Shaping a nanobody against a BlaI/MecI/CopY family regulator

How does a protein grip a surface dominated by lysines and arginines? These side chains are charged at the tip, greasy along the stem and free to move, so a partner can pair with the charge, lean on the stem or reach past both to the backbone. That is the problem at this site on a BlaI/MecI/CopY family transcriptional regulator from Actinomycetota, where a helix end meets a pair of strands.

The target sequence: MAKKPVLEMKIMDILWDAGTGLTPGEVRDRMGVEHQVAYTTVMTVMVRLLKKGRLARTRRGRAYSYEPTENRAEYVARRMEELLHAAGDRSTALARFLENLSASERHDVRRALDEQ

The starting nanobody: QVQLVESGGGSVQAGGSLRLSCVASGDTLSSRPMGWFRQAPGKEREGVAALRAPTGHTYYADSVKGRFTVSLDNAKNTVYLQMNSLKPEDTALYYCAAAPFPGVISLVAEDYGYWGQGTQVTVSA

Modelled complex:
Amino acid sequence: MAKKPVLEMKIMDILWDAGTGLTPGEVRDRMGVEHQVAYTTVMTVMVRLLKKGRLARTRRGRAYSYEPTENRAEYVARRMEELLHAAGDRSTALARFLENLSASERHDVRRALDEQ
Amino acid sequence: QVQLVESGGGSVQAGGSLRLSCVASGDTLSSRPMGWFRQAPGKEREGVAALRAPTGHTYYADSVKGRFTVSLDNAKNTVYLQMNSLKPEDTALYYCAAAPFPGVISLVAEDYGYWGQGTQVTVSA
Repeated sequence: MAKKPVLEMKIMDILWDAGTGLTPGEVRDRMGVEHQVAYTTVMTVMVRLLKKGRLARTRRGRAYSYEPTENRAEYVARRMEELLHAAGDRSTALARFLENLSASERHDVRRALDEQ
Repeated sequence: QVQLVESGGGSVQAGGSLRLSCVASGDTLSSRPMGWFRQAPGKEREGVAALRAPTGHTYYADSVKGRFTVSLDNAKNTVYLQMNSLKPEDTALYYCAAAPFPGVISLVAEDYGYWGQGTQVTVSA
């Protein structure tokens, strides 16, 4: 059985890959066949993600269709910001992060900053 | 207790524009998800647009994307629905709604706990 954080991330990955809104049944169907998670569990987690503001929903027929409020890059950027705020010493955390980038990643960061 | 009052409805020819306003009292809108809904005669109420303050994330029904824009003016405690390129199919009673919990972005009426009285929009061919 998937743990709660693993299940939330699995659901988000499915929704990001879909590129369109999905119902809980459609999400469950895409999880694969090995010891599938119960429909009600998928629905409960998706409602929780809605209440956290990570999903939006609309009615589609008699079901609700859910889609992410952030694309994958937006989510990762927000998580990076949260980690920086938690760091205490942001300057040190940023320096260490930049030291571990590849040359191409450093180039991408420089280009992004220059395009500000 | 949040009280919501819509205004700005009226009659317009197809292709025209209207701006709906929803003024809140009793609480600030900057902390609450807001939604616009509509109900045409003989149809169920449907979600049109949603906005999550303070992040400004918006979500629209497919039928109005590119034509309608929801926005918030914190200073006036007012949410707007700018409706452009109006079609006869947009004719409906339009409602403003607020969710009881922060973070929700939804076009599902059941996610909302506070409702305005509605303002009529009529679009003639």

Every structure and binding effect here comes from computation, and none from measurement. Numbering runs sequentially along each chain, without antibody conventions. Residues belong to the binder unless marked as the target's. Each mutant is built on the running best, initially the starting nanobody, and compared with it.

In CDR2, R52 hydrogen-bonds to the backbone of target G53. In CDR3, G103 grazes the target's helix end, and L107 pairs its backbone with target R57 while resting on target T58. With R52->Q, G103->S and L107->R, is predicted binding tightened or loosened? Greatly loosened, with no reliable pose. An arginine may be unwelcome near such a basic strand, but the swaps cannot be judged separately.

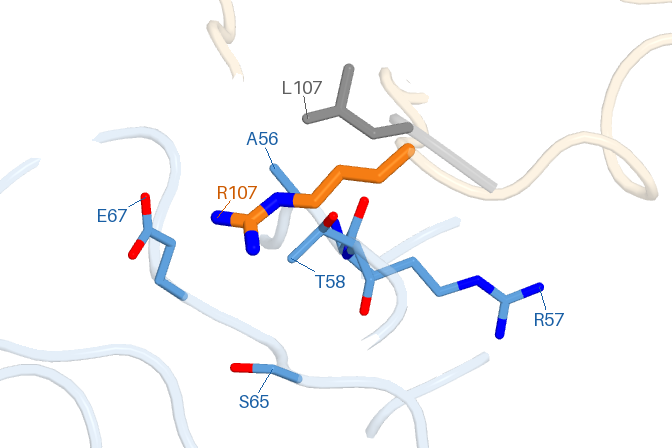
L107->R laid on the earlier pose near target R57 and T58, with the old side chain gray, the new one orange and target residues blue. These views use one predicted model apiece and draw its polar contacts as dashes; the description keeps to bonds found in a majority of the models.

I105 lies against target A56 and T69 and pairs its backbone with target R57, which S106 brushes. V108 nestles among target R57, T58 and Y64. True or false: I105->T, S106->Y and V108->Y would cost predicted binding. True, and heavily; no dependable complex emerges. Lost hydrophobic contact and crowding are both plausible causes.

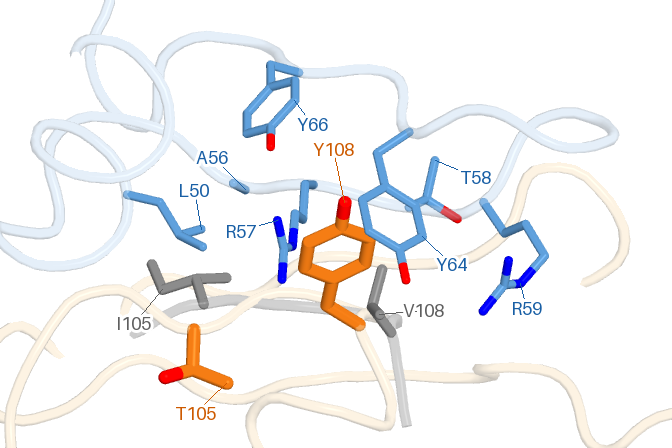
V108->Y and I105->T on the earlier pose, near target A56, R57 and Y64.

D111 forms a salt bridge with target R57, the residue S106 and L107 also meet. Is the S106->K, L107->N, D111->E mutant predicted to be a stronger binder or a weaker one? Much weaker, its placement uncertain. Glutamate keeps the negative charge, but its longer reach or either companion swap could upset the fit.

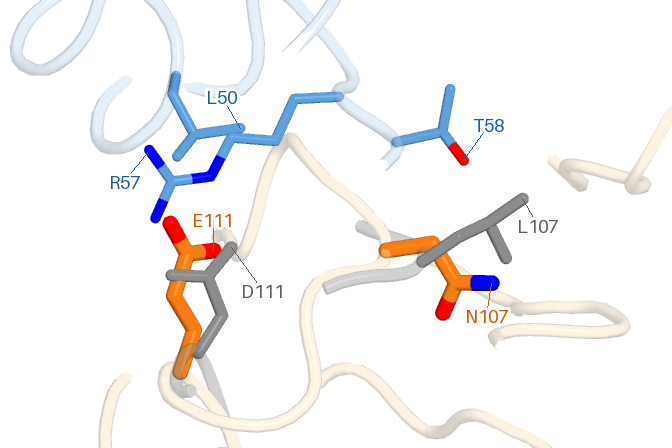
D111->E and L107->N on the earlier pose, near target R57 and T58.

Would V108->G alone, removing the side chain among target R57, T58 and Y64, impair modelled recognition? It would, severely, leaving no convincing pose. This single swap suggests that valine is an anchor, though glycine may also make the loop too flexible.

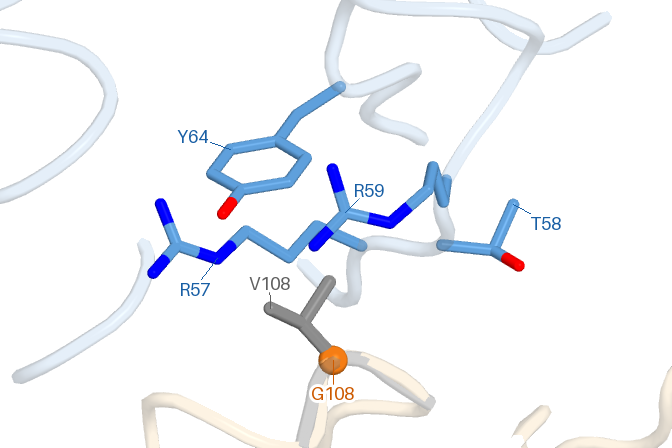
V108->G on the earlier pose, near target R57, T58 and Y64.

Y59 in CDR2 lies across target A56, R57 and E67. I105 shares target A56, and D111 pairs with target R57. Do Y59->Q, I105->N and D111->Y tighten or loosen predicted binding? They loosen it sharply, and the pose is unresolved. Shedding a ring, a hydrophobic side chain and a salt bridge together probably removes too much.

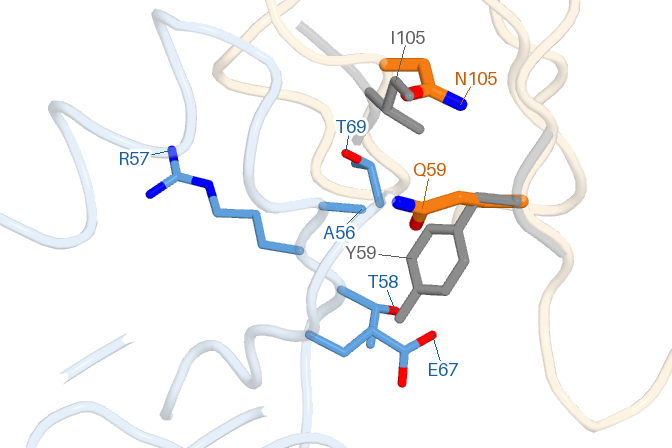
Y59->Q and I105->N on the earlier pose, near target A56, E67 and T69.

G103 only skims target L50, K51 and G53. True or false: G103->L would cost predicted binding. False; it gains binding and becomes the running best. Leucine rests against target K52, probably using the lysine's hydrocarbon stem. In this model Y59 also hydrogen-bonds to target E67.

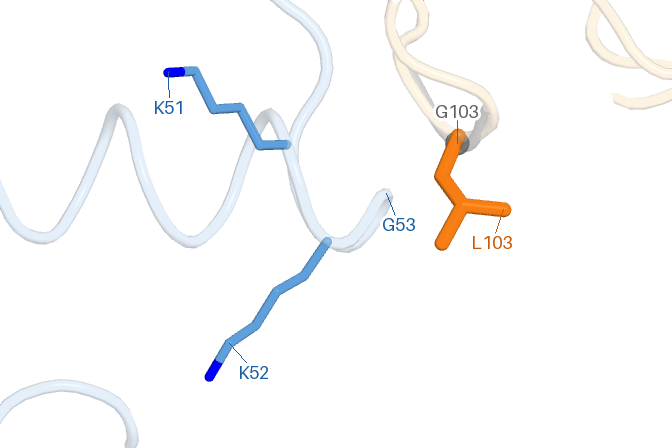
G103->L beside target K51, K52 and G53.

H57 in CDR2 grazes target T69, F101 in CDR3 leans on target K51, and I105 covers target A56. Is the H57->Y, F101->S, I105->V mutant predicted to be stronger or weaker? Neither; it binds about equivalently and is set aside. Y57 reaches target A56 and T69, V105 keeps the isoleucine's contacts, and V104 settles against target L50. However, S101 loses touch with the target and Y59 loses its hydrogen bond, so gains and losses may cancel.

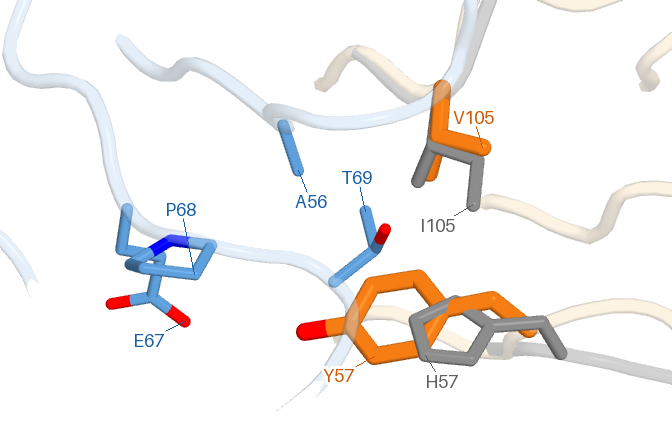
I105->V and H57->Y near target A56, E67 and T69.

R52 bonds to the backbone of target G53, F101 meets target K51, and D111 pairs with target R57. Would R52->P, F101->Y and D111->V impair predicted recognition? Yes, badly, and no trustworthy pose remains. Proline and valine cannot supply the polar contacts they replace, which may explain the loss.

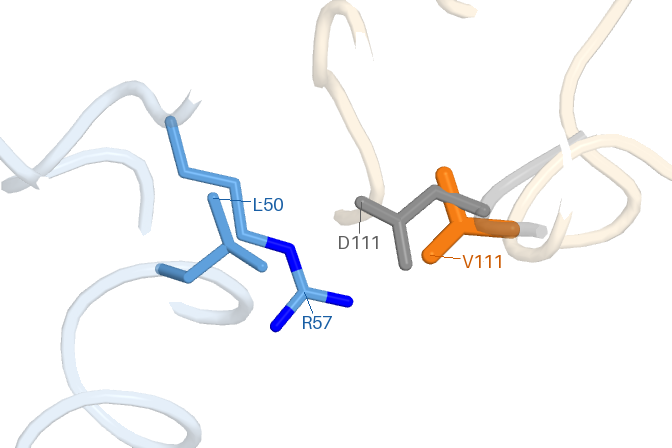
D111->V on the earlier pose, near target L50 and R57.

Y59 spans target A56, R57 and E67, L103 rests on target K52, and L107 on target T58. With Y59->W, L103->D and L107->F, is modelled binding tighter or looser? Far looser, without a settled pose. Aspartate might seem a natural partner for lysine, but any benefit could be swamped by the two bulkier swaps.

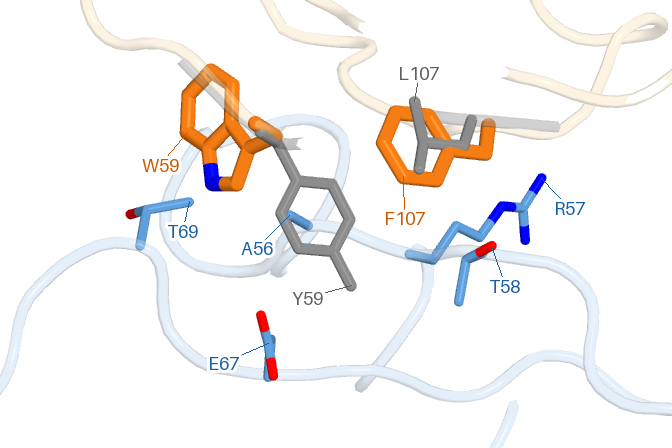
Y59->W and L107->F on the earlier pose, near target R57, T58 and E67.

True or false: V108->I, adding one carbon among target R57, T58 and Y64, would cost predicted binding. True, binding is lost, though less drastically than with glycine. Isoleucine keeps those contacts and adds target R59, while V104 meets target L50. More contact is not always a better fit, and this niche seems sized for valine.

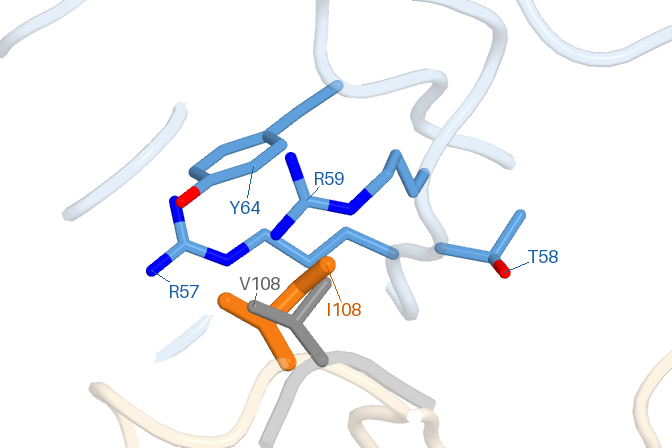
V108->I among target R57, T58, R59 and Y64.

S31 in CDR1 has no lasting contact with the target. Does S31->R make a stronger or a weaker binder in the model? A much weaker one. The arginine finds no partner either. V104 gains target K51, but Y59 and the I105 backbone both let go of target R57, so the damage looks indirect.

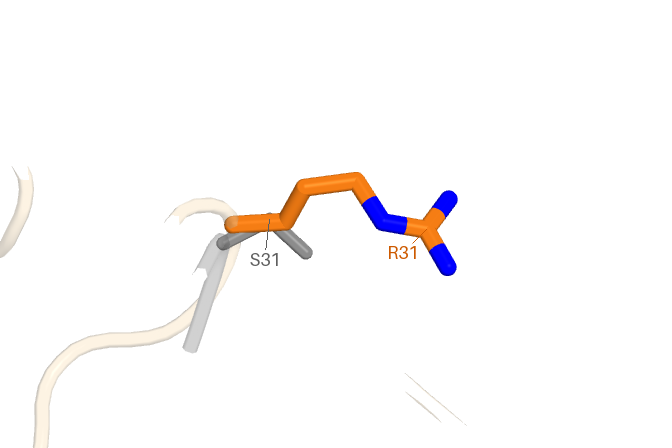
S31->R, with no target residue close enough to draw.

H57 brushes target T69, while Y59 and L107 both engage target R57. Would H57->F, Y59->W and L107->R impair predicted recognition? Yes, greatly; the binder finds no clear position. Both Y59->W and L107->R appear in earlier weakened mutants, which casts suspicion on them without isolating either.

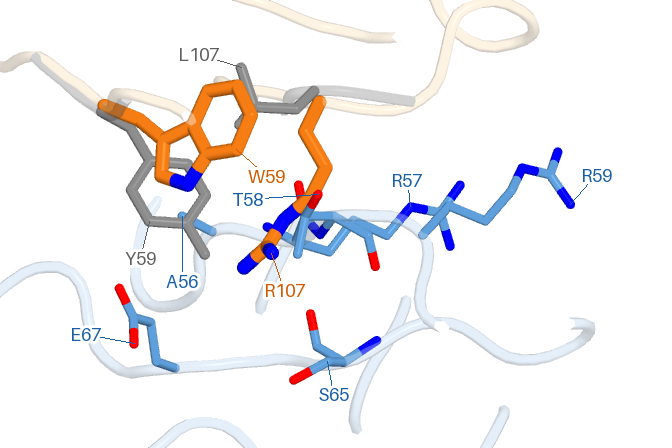
Y59->W and L107->R on the earlier pose, near target R57, T58 and E67.

R52 bonds to target G53, V104 skims target L50 and K51, and S106 skims target R57. Do R52->N, V104->A and S106->N tighten or loosen computed binding? They loosen it drastically, and the pose cannot be trusted. Shorter side chains at 52 and 104 may withdraw support from the target's helix end.

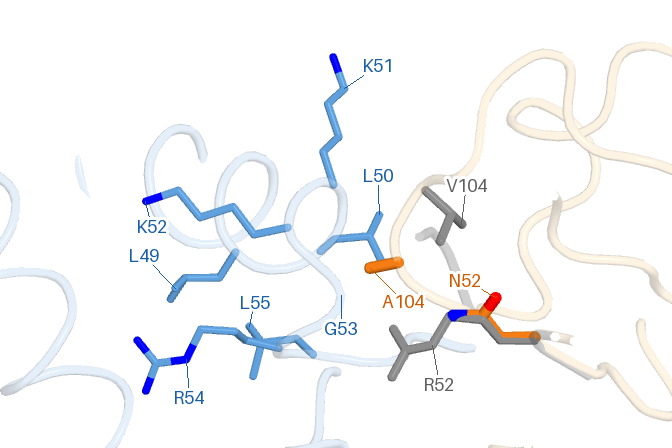
V104->A and R52->N on the earlier pose, near target L50, K51 and G53.

Y59 hydrogen-bonds to target E67, S106 grazes target R57, and L107 lies on target T58. True or false: Y59->F, S106->K and L107->M would cost predicted binding. True, by a wide margin, with no secure pose. Two swaps are conservative, but the lysine would bring positive charge near target R57, one possible cause.

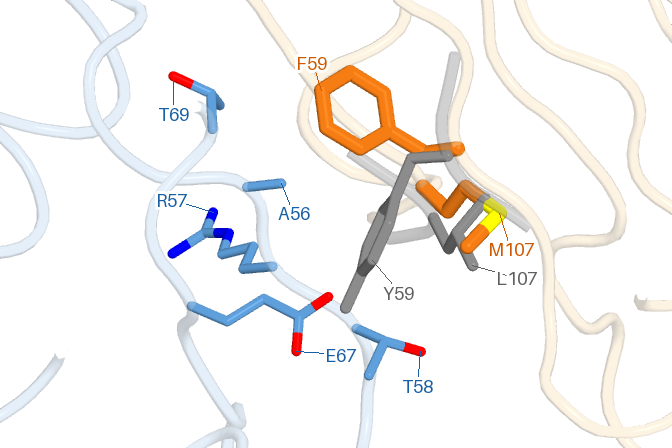
Y59->F and L107->M on the earlier pose, near target R57, T58 and E67.

E110 forms a salt bridge with target R59, Y59 covers target A56, R57 and E67, and L103 meets target K52. Is the Y59->L, L103->F, E110->G mutant expected to be stronger or weaker? Far weaker, its docking unresolved. Losing the tyrosine ring or the charge pair could be responsible, so phenylalanine at 103 gets no separate verdict.

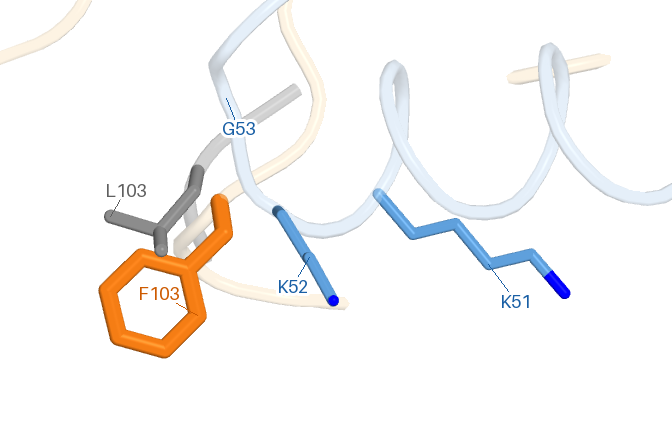
L103->F on the earlier pose, near target K51, K52 and G53.

H57 grazes target T69, F101 leans on target K51, and A109 makes no steady contact. Would H57->Y, F101->S and A109->P impair predicted recognition? No; recognition improves, and all three swaps enter the running best. Y57 rests on target T69, Y59 adds target T58 while losing its hydrogen bond to target E67, and V104 meets target L50. Neither S101 nor P109 holds the target. The earlier neutral mutant had I105->V in place of A109->P, so keeping isoleucine, stiffening the loop with proline, or both may make the difference.

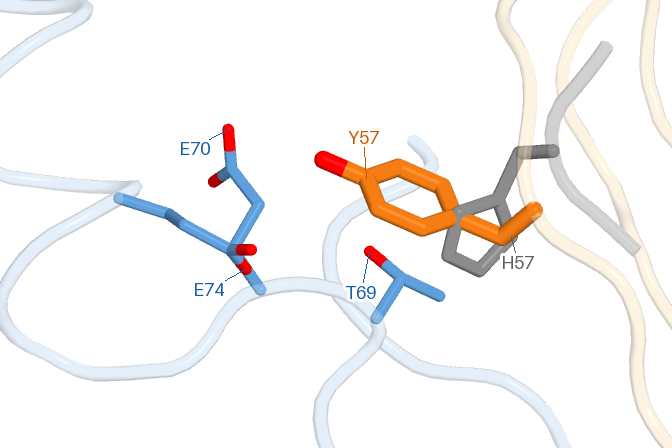
H57->Y near target T69, E70 and E74.

L29 and S31 in CDR1 and P100 in CDR3 all lack steady contact with the target. With L29->I, S31->R and P100->S, is predicted binding tightened or loosened? Tightened, and this mutant becomes the running best. None of the new side chains engages the target, but Y57 gains a hydrogen bond to target E67. The contacts do not explain why S31->R, so harmful alone in an earlier background, is tolerated here; its effect seems to depend on context.

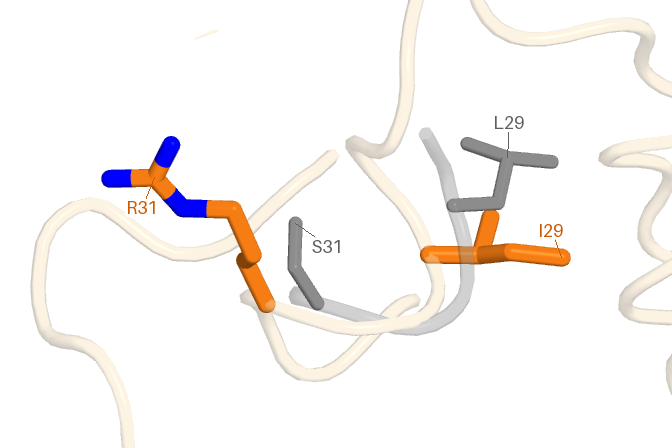
L29->I and S31->R, with no target residue close enough to draw.

That mutant is the overall best, with a confidently modelled interface and far better predicted binding than the start. It carries L29->I, S31->R, H57->Y, P100->S, F101->S, G103->L and A109->P.

Its sequence: QVQLVESGGGSVQAGGSLRLSCVASGDTISRRPMGWFRQAPGKEREGVAALRAPTGYTYYADSVKGRFTVSLDNAKNTVYLQMNSLKPEDTALYYCAAASSPLVISLVPEDYGYWGQGTQVTVSA

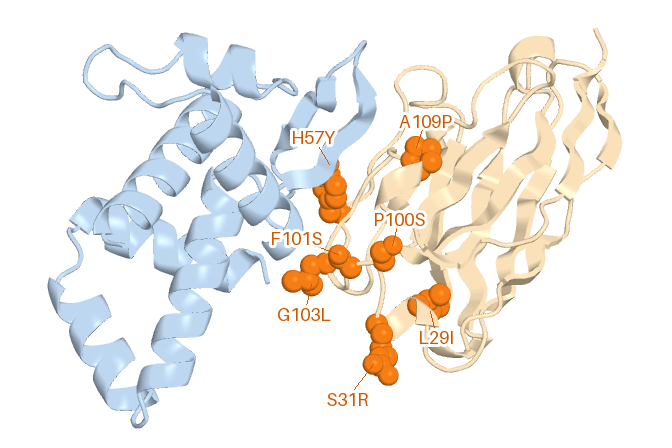
The final complex, with the target pale blue, the binder pale orange and the side chains that differ from the start as orange spheres.

So what does this target want? The predictions favor a binder organized around target R57. I105 and L107 pair with its backbone, S106 hydrogen-bonds to that backbone too, and D111 answers its charge. Hydrophobic side chains flank this pairing: I105 on target A56, L107 on target T58, and V108 beside target Y64, where both glycine and isoleucine do worse. L103 on target K52, the one gain traced to a single swap, joins V104 in covering the helix end. Tyrosines at 57 and 59 cover target A56 and E67 and their neighbors. The starting contacts of R52 and E110 are no longer evident in the final model, though both residues remain.

The predictions argue against resizing V108 and, less firmly because those swaps come in groups, against replacing R52, Y59, L107 or D111, or putting bulk or positive charge at 106. They also favor judging positions outside the interface in combination, since these can shift predicted binding without touching the target.